# A nanobody against a DUF6968 family protein

The nanobody covered a patch on a DUF6968 family protein from Brevibacterium aurantiacum where an exposed strand edge ran beside the face of a helix. Every structure here was computed, and each effect came from a model's assessment of the interface, not from measurement.

Target: MFTHIFYSHFHGASVRVSMDRPQQQHDGDYYCTVNIQCAKAEVDTSMNAYGVDPFQAIEAAVTIARAQMKHMDPELIVS

Starting nanobody: QVQLQESGGGLVQAGGSLRLSCAASGNPRDLELMGWYRQAPGKEREFVAAIFYGGSTVYADSVKGRFTISRDNAKNTVYLQMNSLKPEDTAVYYCASLLGNYWGQGTQVTVSS

Modelled complex:
């Protein structure tokens, strides 16, 4: 599990973003679970990012996690 | 410079199905990751599902197995097939360009018991 904590100026609170290692589904596809938590905003969302191999699932999970960070803090600058 | 137009919302009985569409135009980079959020009265907007241009998908745990996201890249259109609908799915559904942080105006979905 990979975890990152940052402060959201929009919510005035810390946000926890986590990503699990890729896991294989029964049909052979892979997924990574991403979770976004911010207690003050009452956010606790789990989502699964899917790919045909573990690297594609990781890429999808990283991309969605970064999009969710920007959603939780619109002032966050990501270059 | 991204335009998003949702359609397909309406009233449906619990257990029913509904298909939402989102016609999109704009910078291709901003359309790479498209998806849906929803907002019920008095609640914050929550993530539902997203799809990459290449077809990889992301689903919130709450809708996995009931909702299917898809896209037609030739039409720049994203679809959300919603099956086994529950009253808890009642919300305004917003199409989003997740990387560009653009939003449609929303379409109402109401699920009655």
């Amino acid at each position: 599990m990979f975890t990152h904590i940052f402060y959201s100026h929009f919510h005035g609170a810390s946000v926890r973003v986590s990503m699990d290692r890729p896991q294989q589904q029964h049909d052979g596809d892979y997924y990574c679970t991403v979770n976004i938590q911010c207690a003050k905003a009452e956010v606790d969302t789990s989502m699964n990012a899917y790919g045909v191999d573990p690297f594609q699932a990781i890429e999808a999970a990283v991309t969605i996690a970064r999009a969710q960070m920007k959603h939780m803090d619109p002032e966050l600058i990501v270059s | 410079q991204v335009q998003l137009q949702e359609s397909g919302g309406g009233l449906v009985q619990a257990g029913g199905s509904l298909r939402l569409s989102c016609a999109a135009s704009g910078n291709p980079r901003d359309l790479e990751l498209m998806g849906w959020y929803r907002q019920a009265p008095g609640k914050e907007r929550e993530f539902v599902a997203a799809i990459f241009y290449g077809g990889s998908t992301v689903y919130a745990d709450s809708v996995k197995g009931r909702f299917t996201i898809s896209r037609d890249n030739a039409k720049n259109t994203v679809y959300l097939q919603m099956n086994s609908l529950k009253p808890e799915d009642t919300a305004v559904y917003y199409c989003a360009s997740l990387l560009g942080n653009y939003w449609g105006q929303g379409t109402q979905v109401t699920v009655s018991s």

Numbering is sequential along each chain, not by an antibody scheme. Binder T57, Y59 and D61 made backbone hydrogen bonds to target Y50, N48 and S46. Binder F47 rested on target M47 and I64, while binder Y37 and W103 met target H71. All substitutions were in the binder, and each mutant was built from and compared with the reference, the best design up to that point.

## CDR2 between strand and helix

The first mutant combined V58L, Y59F and L99T. V58 had nestled against target M47, A49 and I64, Y59 had lain on target Y50, and L99 in CDR3 had grazed target T63 and A67. The variant was predicted to bind far less tightly than the reference. It had no reliable pose. Leucine may have fitted poorly between strand and helix, but the substitutions could not be separated.

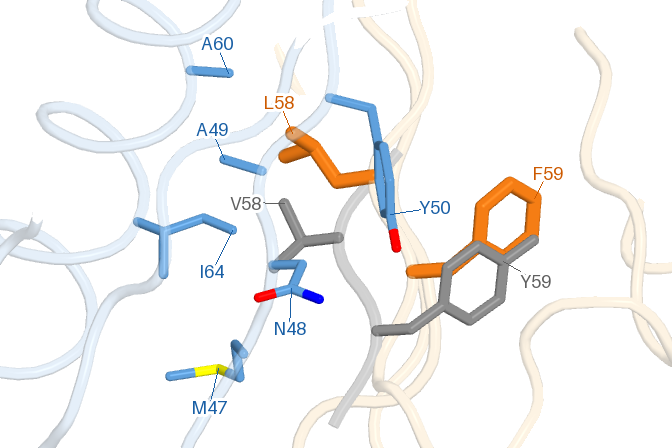
V58L and Y59F near target M47, A49, Y50 and I64, with old side chains gray, new ones orange and target residues blue. Each close-up shows one of several predicted models, with close polar atoms joined by dashes; the text follows the consensus of the predictions, so the two can differ.

Next came Y53R, S56A and L98N. Y53 had no lasting contact, S56 brushed target Y50 and Q56, and L98 brushed target I64, A67 and Q68. Grafting these onto the reference greatly loosened its predicted grip. No convincing complex emerged, possibly because of the added charge or the polar asparagine beside target I64.

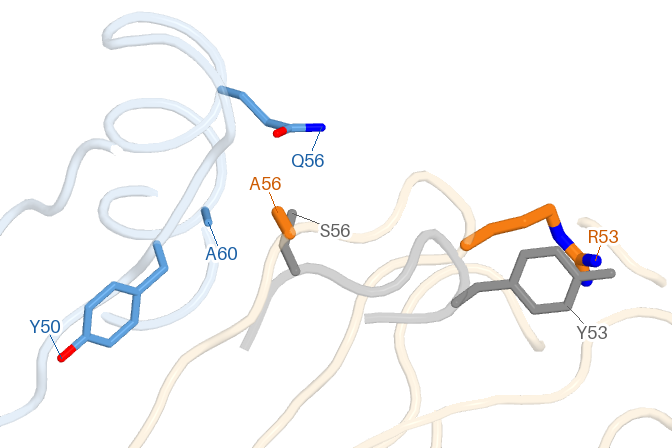
S56A and Y53R with target Y50, Q56 and A60.

S56A was then tried alone, removing the hydroxyl near target Y50 and Q56. It left predicted binding essentially as it was. Alanine kept those light contacts and also grazed target A60, while the hydrogen bond from binder K64 to target Y50 disappeared. Neither that bond nor the hydroxyl seemed essential, which pointed to Y53R or L98N in the previous mutant.

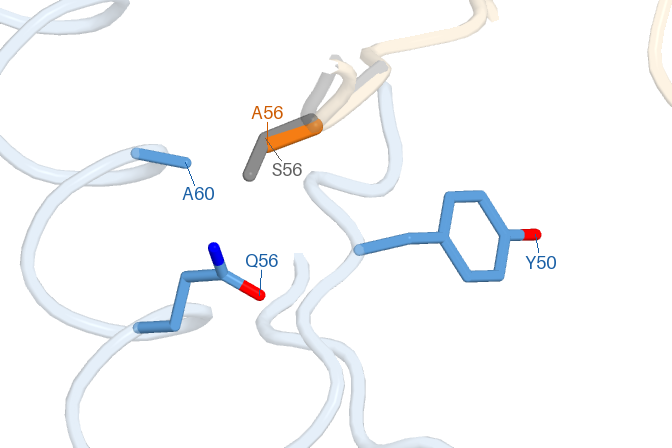
S56A beside target Y50, Q56 and A60.

Another mutant joined S56A to D30L and F52L. D30 in CDR1 had no steady partner, whereas F52 lay on target A60 and T63. With these, the binder was expected to grip about the same. L52 covered the same helix residues, A56 settled on target Q56, binder L33 closed onto target T63 and I64, and L30 stayed free. Leucine apparently could replace the ring, but the reference was kept.

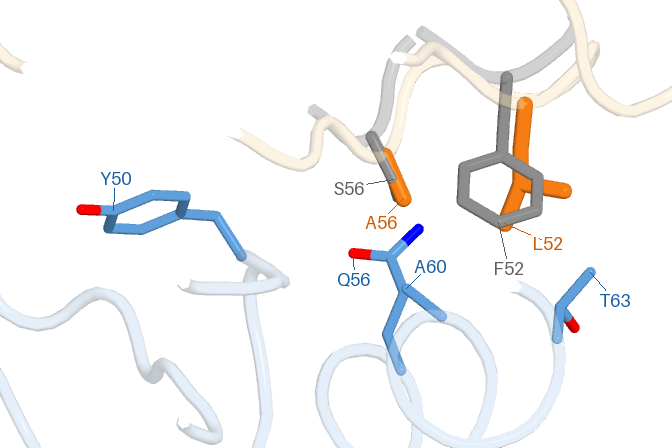
F52L and S56A with target Y50, Q56, A60 and T63.

F52V and Y59H altered the side chains lying on target A60 and T63 and on target Y50, respectively. Placed in the reference, they shifted predicted binding unfavorably. V52 lost steady contact, probably being too short. H59 kept the backbone bond to target N48 but left target Y50, which also lost its bond to binder K64. Either substitution could have been responsible.

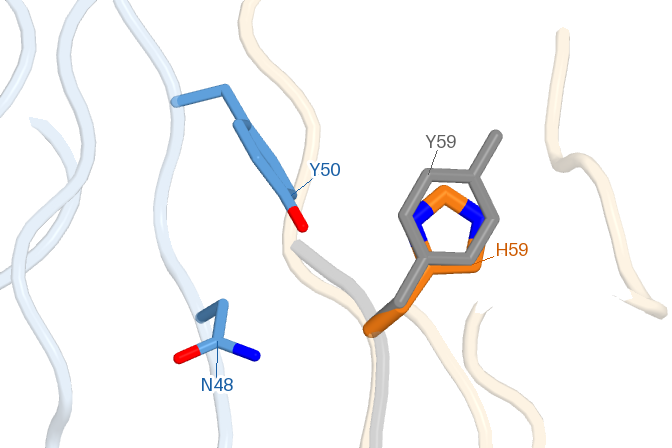
Y59H beside target N48 and Y50.

F52Y added a hydroxyl to the ring on target A60 and T63, and L98I reshaped the side chain skimming target I64, A67 and Q68. This variant was expected to bind much less tightly. It gave no trustworthy pose, leaving the cause open.

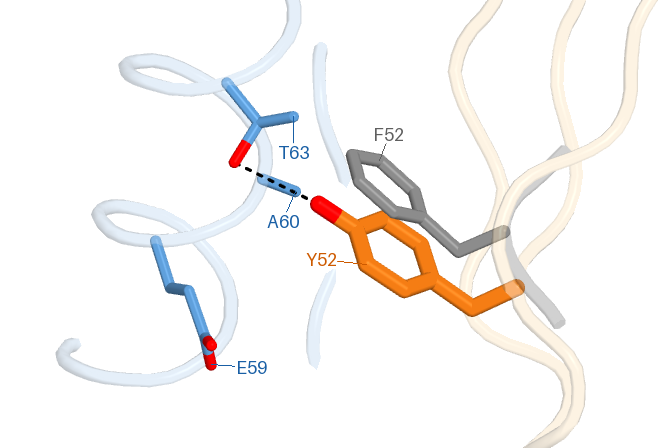
F52Y near target E59, A60 and T63.

S56G, Y59V and L99I followed. S56 and Y59 had flanked target Y50, and L99 had lightly met target T63 and A67. Adding them loosened the modelled grip. V59 retained the backbone bond and its contact with target Y50, but G56 brushed only that tyrosine, I99 brushed only target T63, and the binder K64 bond vanished. Thinner coverage of the target may have added up.

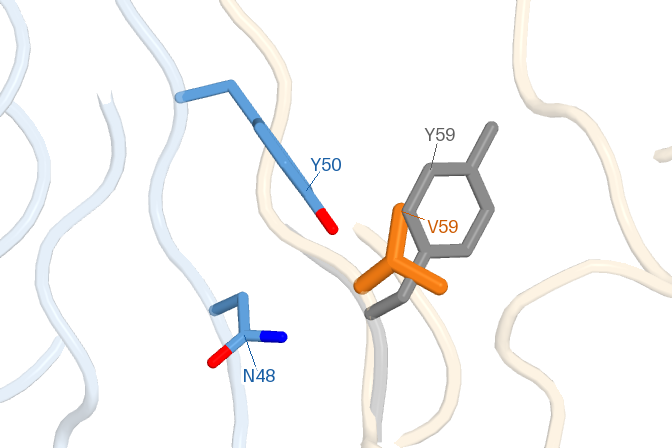
Y59V against target N48 and Y50.

S56P, V58I and L99F changed the serine near target Q56, the valine among target M47, A49 and I64, and the leucine near target T63. Their net effect was to reduce predicted binding. I58 kept valine's partners, P56 pressed on target Q56 and F99 on target T63, but binder Y37 slipped off target H71. The added bulk may have nudged the binder out of position.

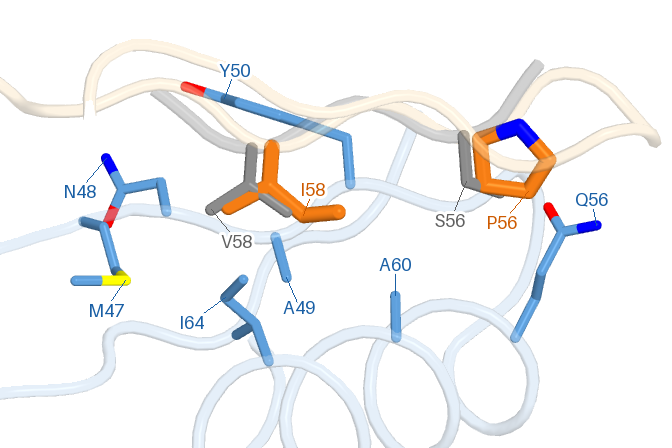
V58I and S56P with target M47, A49, Y50, Q56 and I64.

V58F alone put a ring where valine had met target M47, A49 and I64. With it, the binder was predicted to grip far worse. No dependable pose remained. Because the neighboring backbone was paired with the target strand, there was probably little room to accommodate phenylalanine.

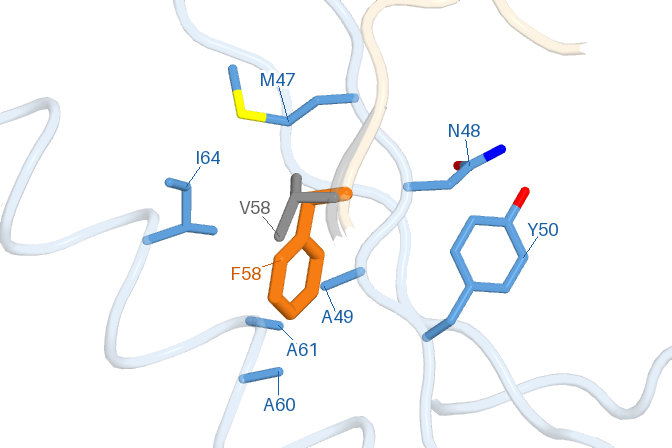
V58F laid onto the reference pose, among target M47, A49, A60, A61 and I64.

F52Y was also tested alone, at the ring resting on target A60 and T63. It shifted computed binding sharply for the worse, again without a credible pose. The hydroxyl may have been crowded or buried without a partner, and this substitution was enough to account for the earlier result with L98I.

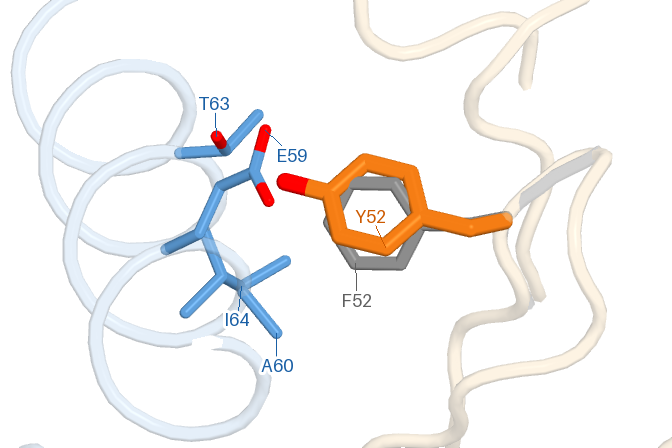
F52Y laid onto the reference pose, near target E59, A60, T63 and I64.

A50S added a hydroxyl to a binder alanine that just reached target I64. The variant was predicted to bind less tightly. Serine made the same faint contact, so the contacts offered no explanation, although a polar group beside isoleucine plausibly paid a cost for shedding water.

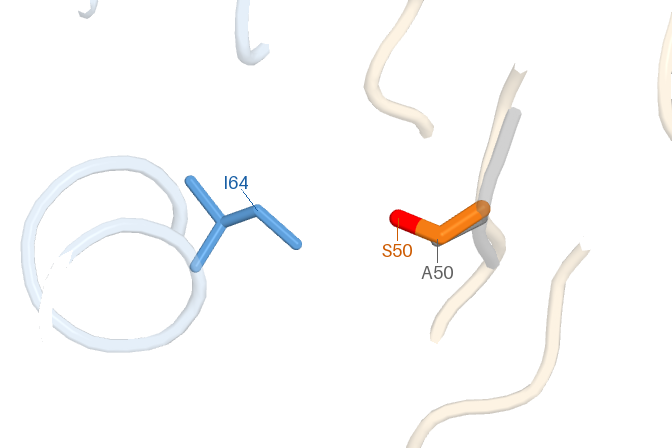
A50S beside target I64.

## The helix face and surrounding loops

L33F, L98W and L99V replaced leucines that together skimmed target T63, I64, A67 and Q68. Introducing them greatly loosened the predicted grip, and the model could not place the binder with confidence. The aromatic rings may have been too large for the space against the helix, though no substitution was isolated.

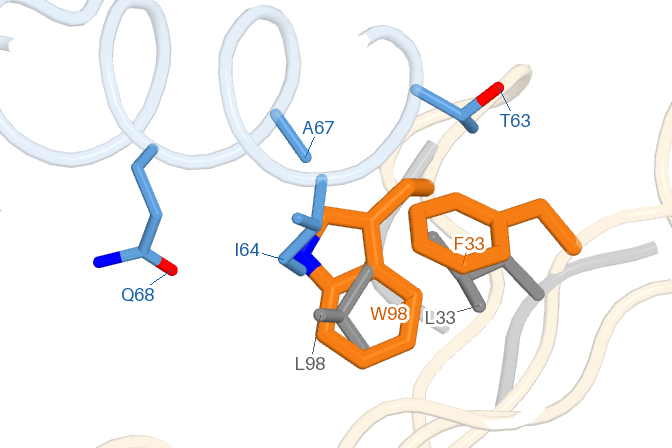
L33F and L98W facing target T63, I64, A67 and Q68.

N101D put a negative charge on a CDR3 residue with no steady target contact. It boosted predicted binding, and this mutant became the reference. D101 formed no lasting contact either, and the bond from binder K64 to target Y50 was lost. Longer-range attraction to nearby target K70 was a possible reason, but the contacts did not establish it.

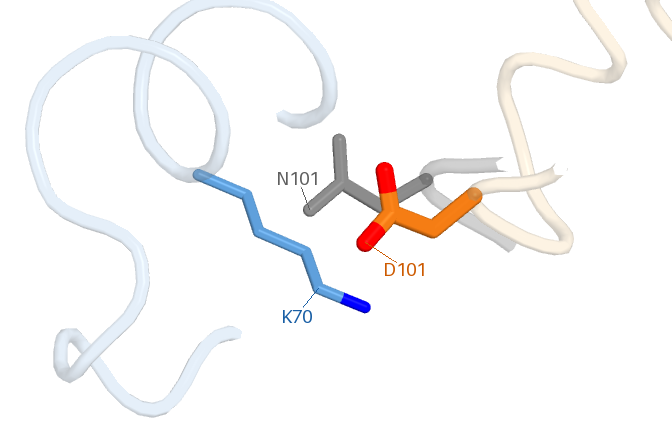
N101D with target K70.

E32D shortened an acidic CDR1 side chain that had no regular partner on the target. With it, the binder was expected to grip about as well as the new reference. D32 also stayed clear and preserved the charge, which probably explained the indifference. It was not carried forward.

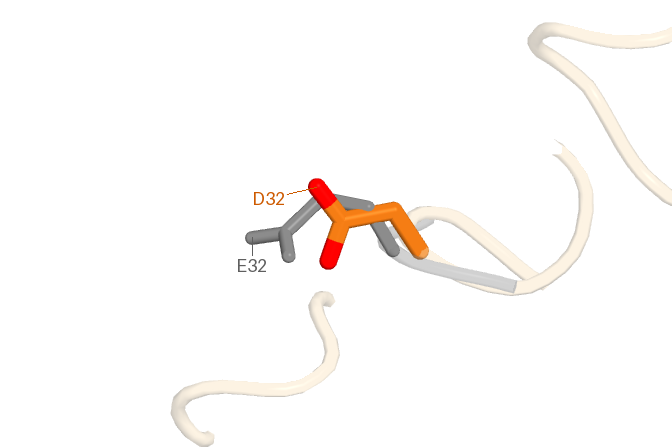
E32D, with no target residue close enough to be drawn.

## CDR2 contacts and CDR1

S56H and V58N were tried together. In this reference, S56 hydrogen-bonded to the backbone of target Y50, and V58 still sat against target M47, A49 and I64. The pair moved predicted binding strongly in the unfavorable direction, with no reliable pose. An amide likely suited that nonpolar pocket poorly, and histidine may have crowded the strand's end.

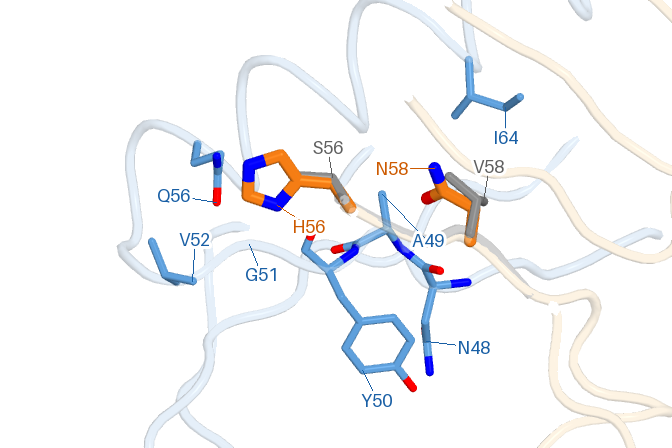
V58N and S56H laid onto the reference pose, near target A49, Y50, G51, Q56 and I64.

P28I and M34L changed CDR1 residues without steady target contacts. The variant was predicted to bind more tightly and became the reference, retaining N101D. Neither new side chain engaged the target. An effect on loop shape or internal packing was conceivable, but could not be assigned to either substitution.

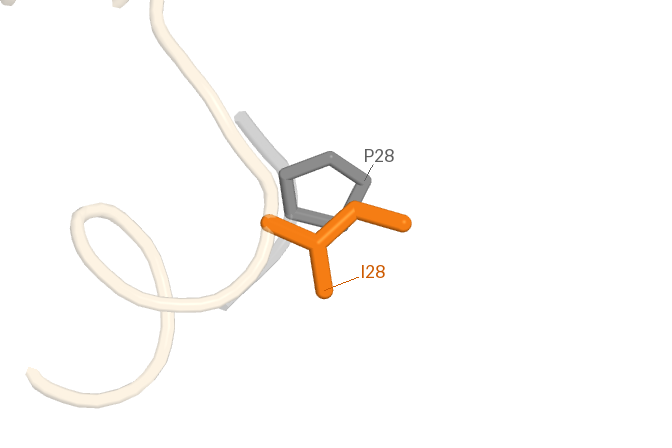
P28I, with no target residue near enough to be drawn.

F52L, G54N and S56A were then combined. F52 had rested on target A60 and T63, G54 had no steady contact, and S56 now only brushed target Y50, G51, Q56 and A60. Grafting them onto the reference improved its predicted grip, and they were kept. L52 held the ring's contacts, N54 grazed target Q56 and E59, A56 settled on target Q56, and binder L33 again closed onto target T63 and I64. F52L and S56A had made no difference alongside D30L, so the gain could have reflected N54, the absence of D30L or the changed background.

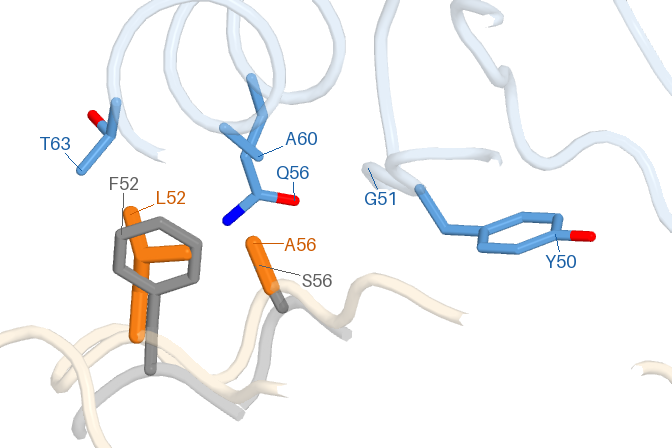
S56A and F52L with target Y50, G51, Q56, A60 and T63.

## The whole interface

The best design carried P28I, M34L, F52L, G54N, S56A and N101D. It had a confidently modelled interface and was predicted to bind far better than the start.

Final nanobody: QVQLQESGGGLVQAGGSLRLSCAASGNIRDLELLGWYRQAPGKEREFVAAILYNGATVYADSVKGRFTISRDNAKNTVYLQMNSLKPEDTAVYYCASLLGDYWGQGTQVTVSS

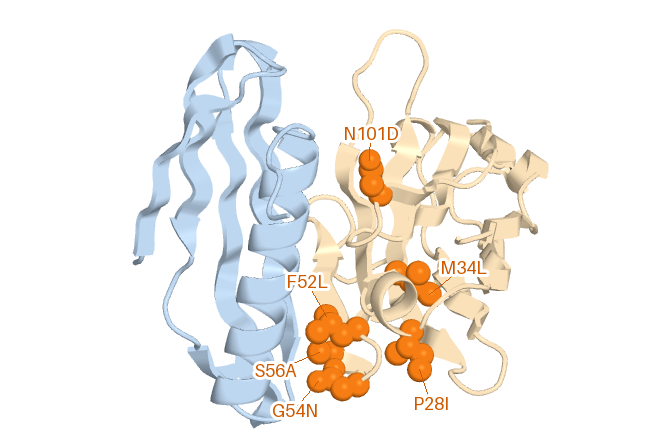
The final complex, with the target pale blue, the binder pale orange and side chains that differ from the start as orange spheres.

The predictions favored backbone pairing from binder T57, Y59 and D61 to target Y50, N48 and S46, with tyrosine at binder position 59 covering target Y50. The pocket of target M47, A49 and I64 suited a compact valine at binder position 58, beside binder F47. Every mutant replacing that valine fared worse, although only phenylalanine was tested alone.

On the helix, the models favored leucine or phenylalanine at binder position 52 over target A60 and T63, leucines at binder positions 33 and 99 against target T63, and a small residue at binder position 56 by target Q56. Binder Y37 and W103 held target H71, with Y37 also hydrogen-bonding to target Q68. Aspartate at binder position 101 helped without steady contact. The clearest things to avoid were a ring at binder position 58 and an added hydroxyl at binder position 50 or 52.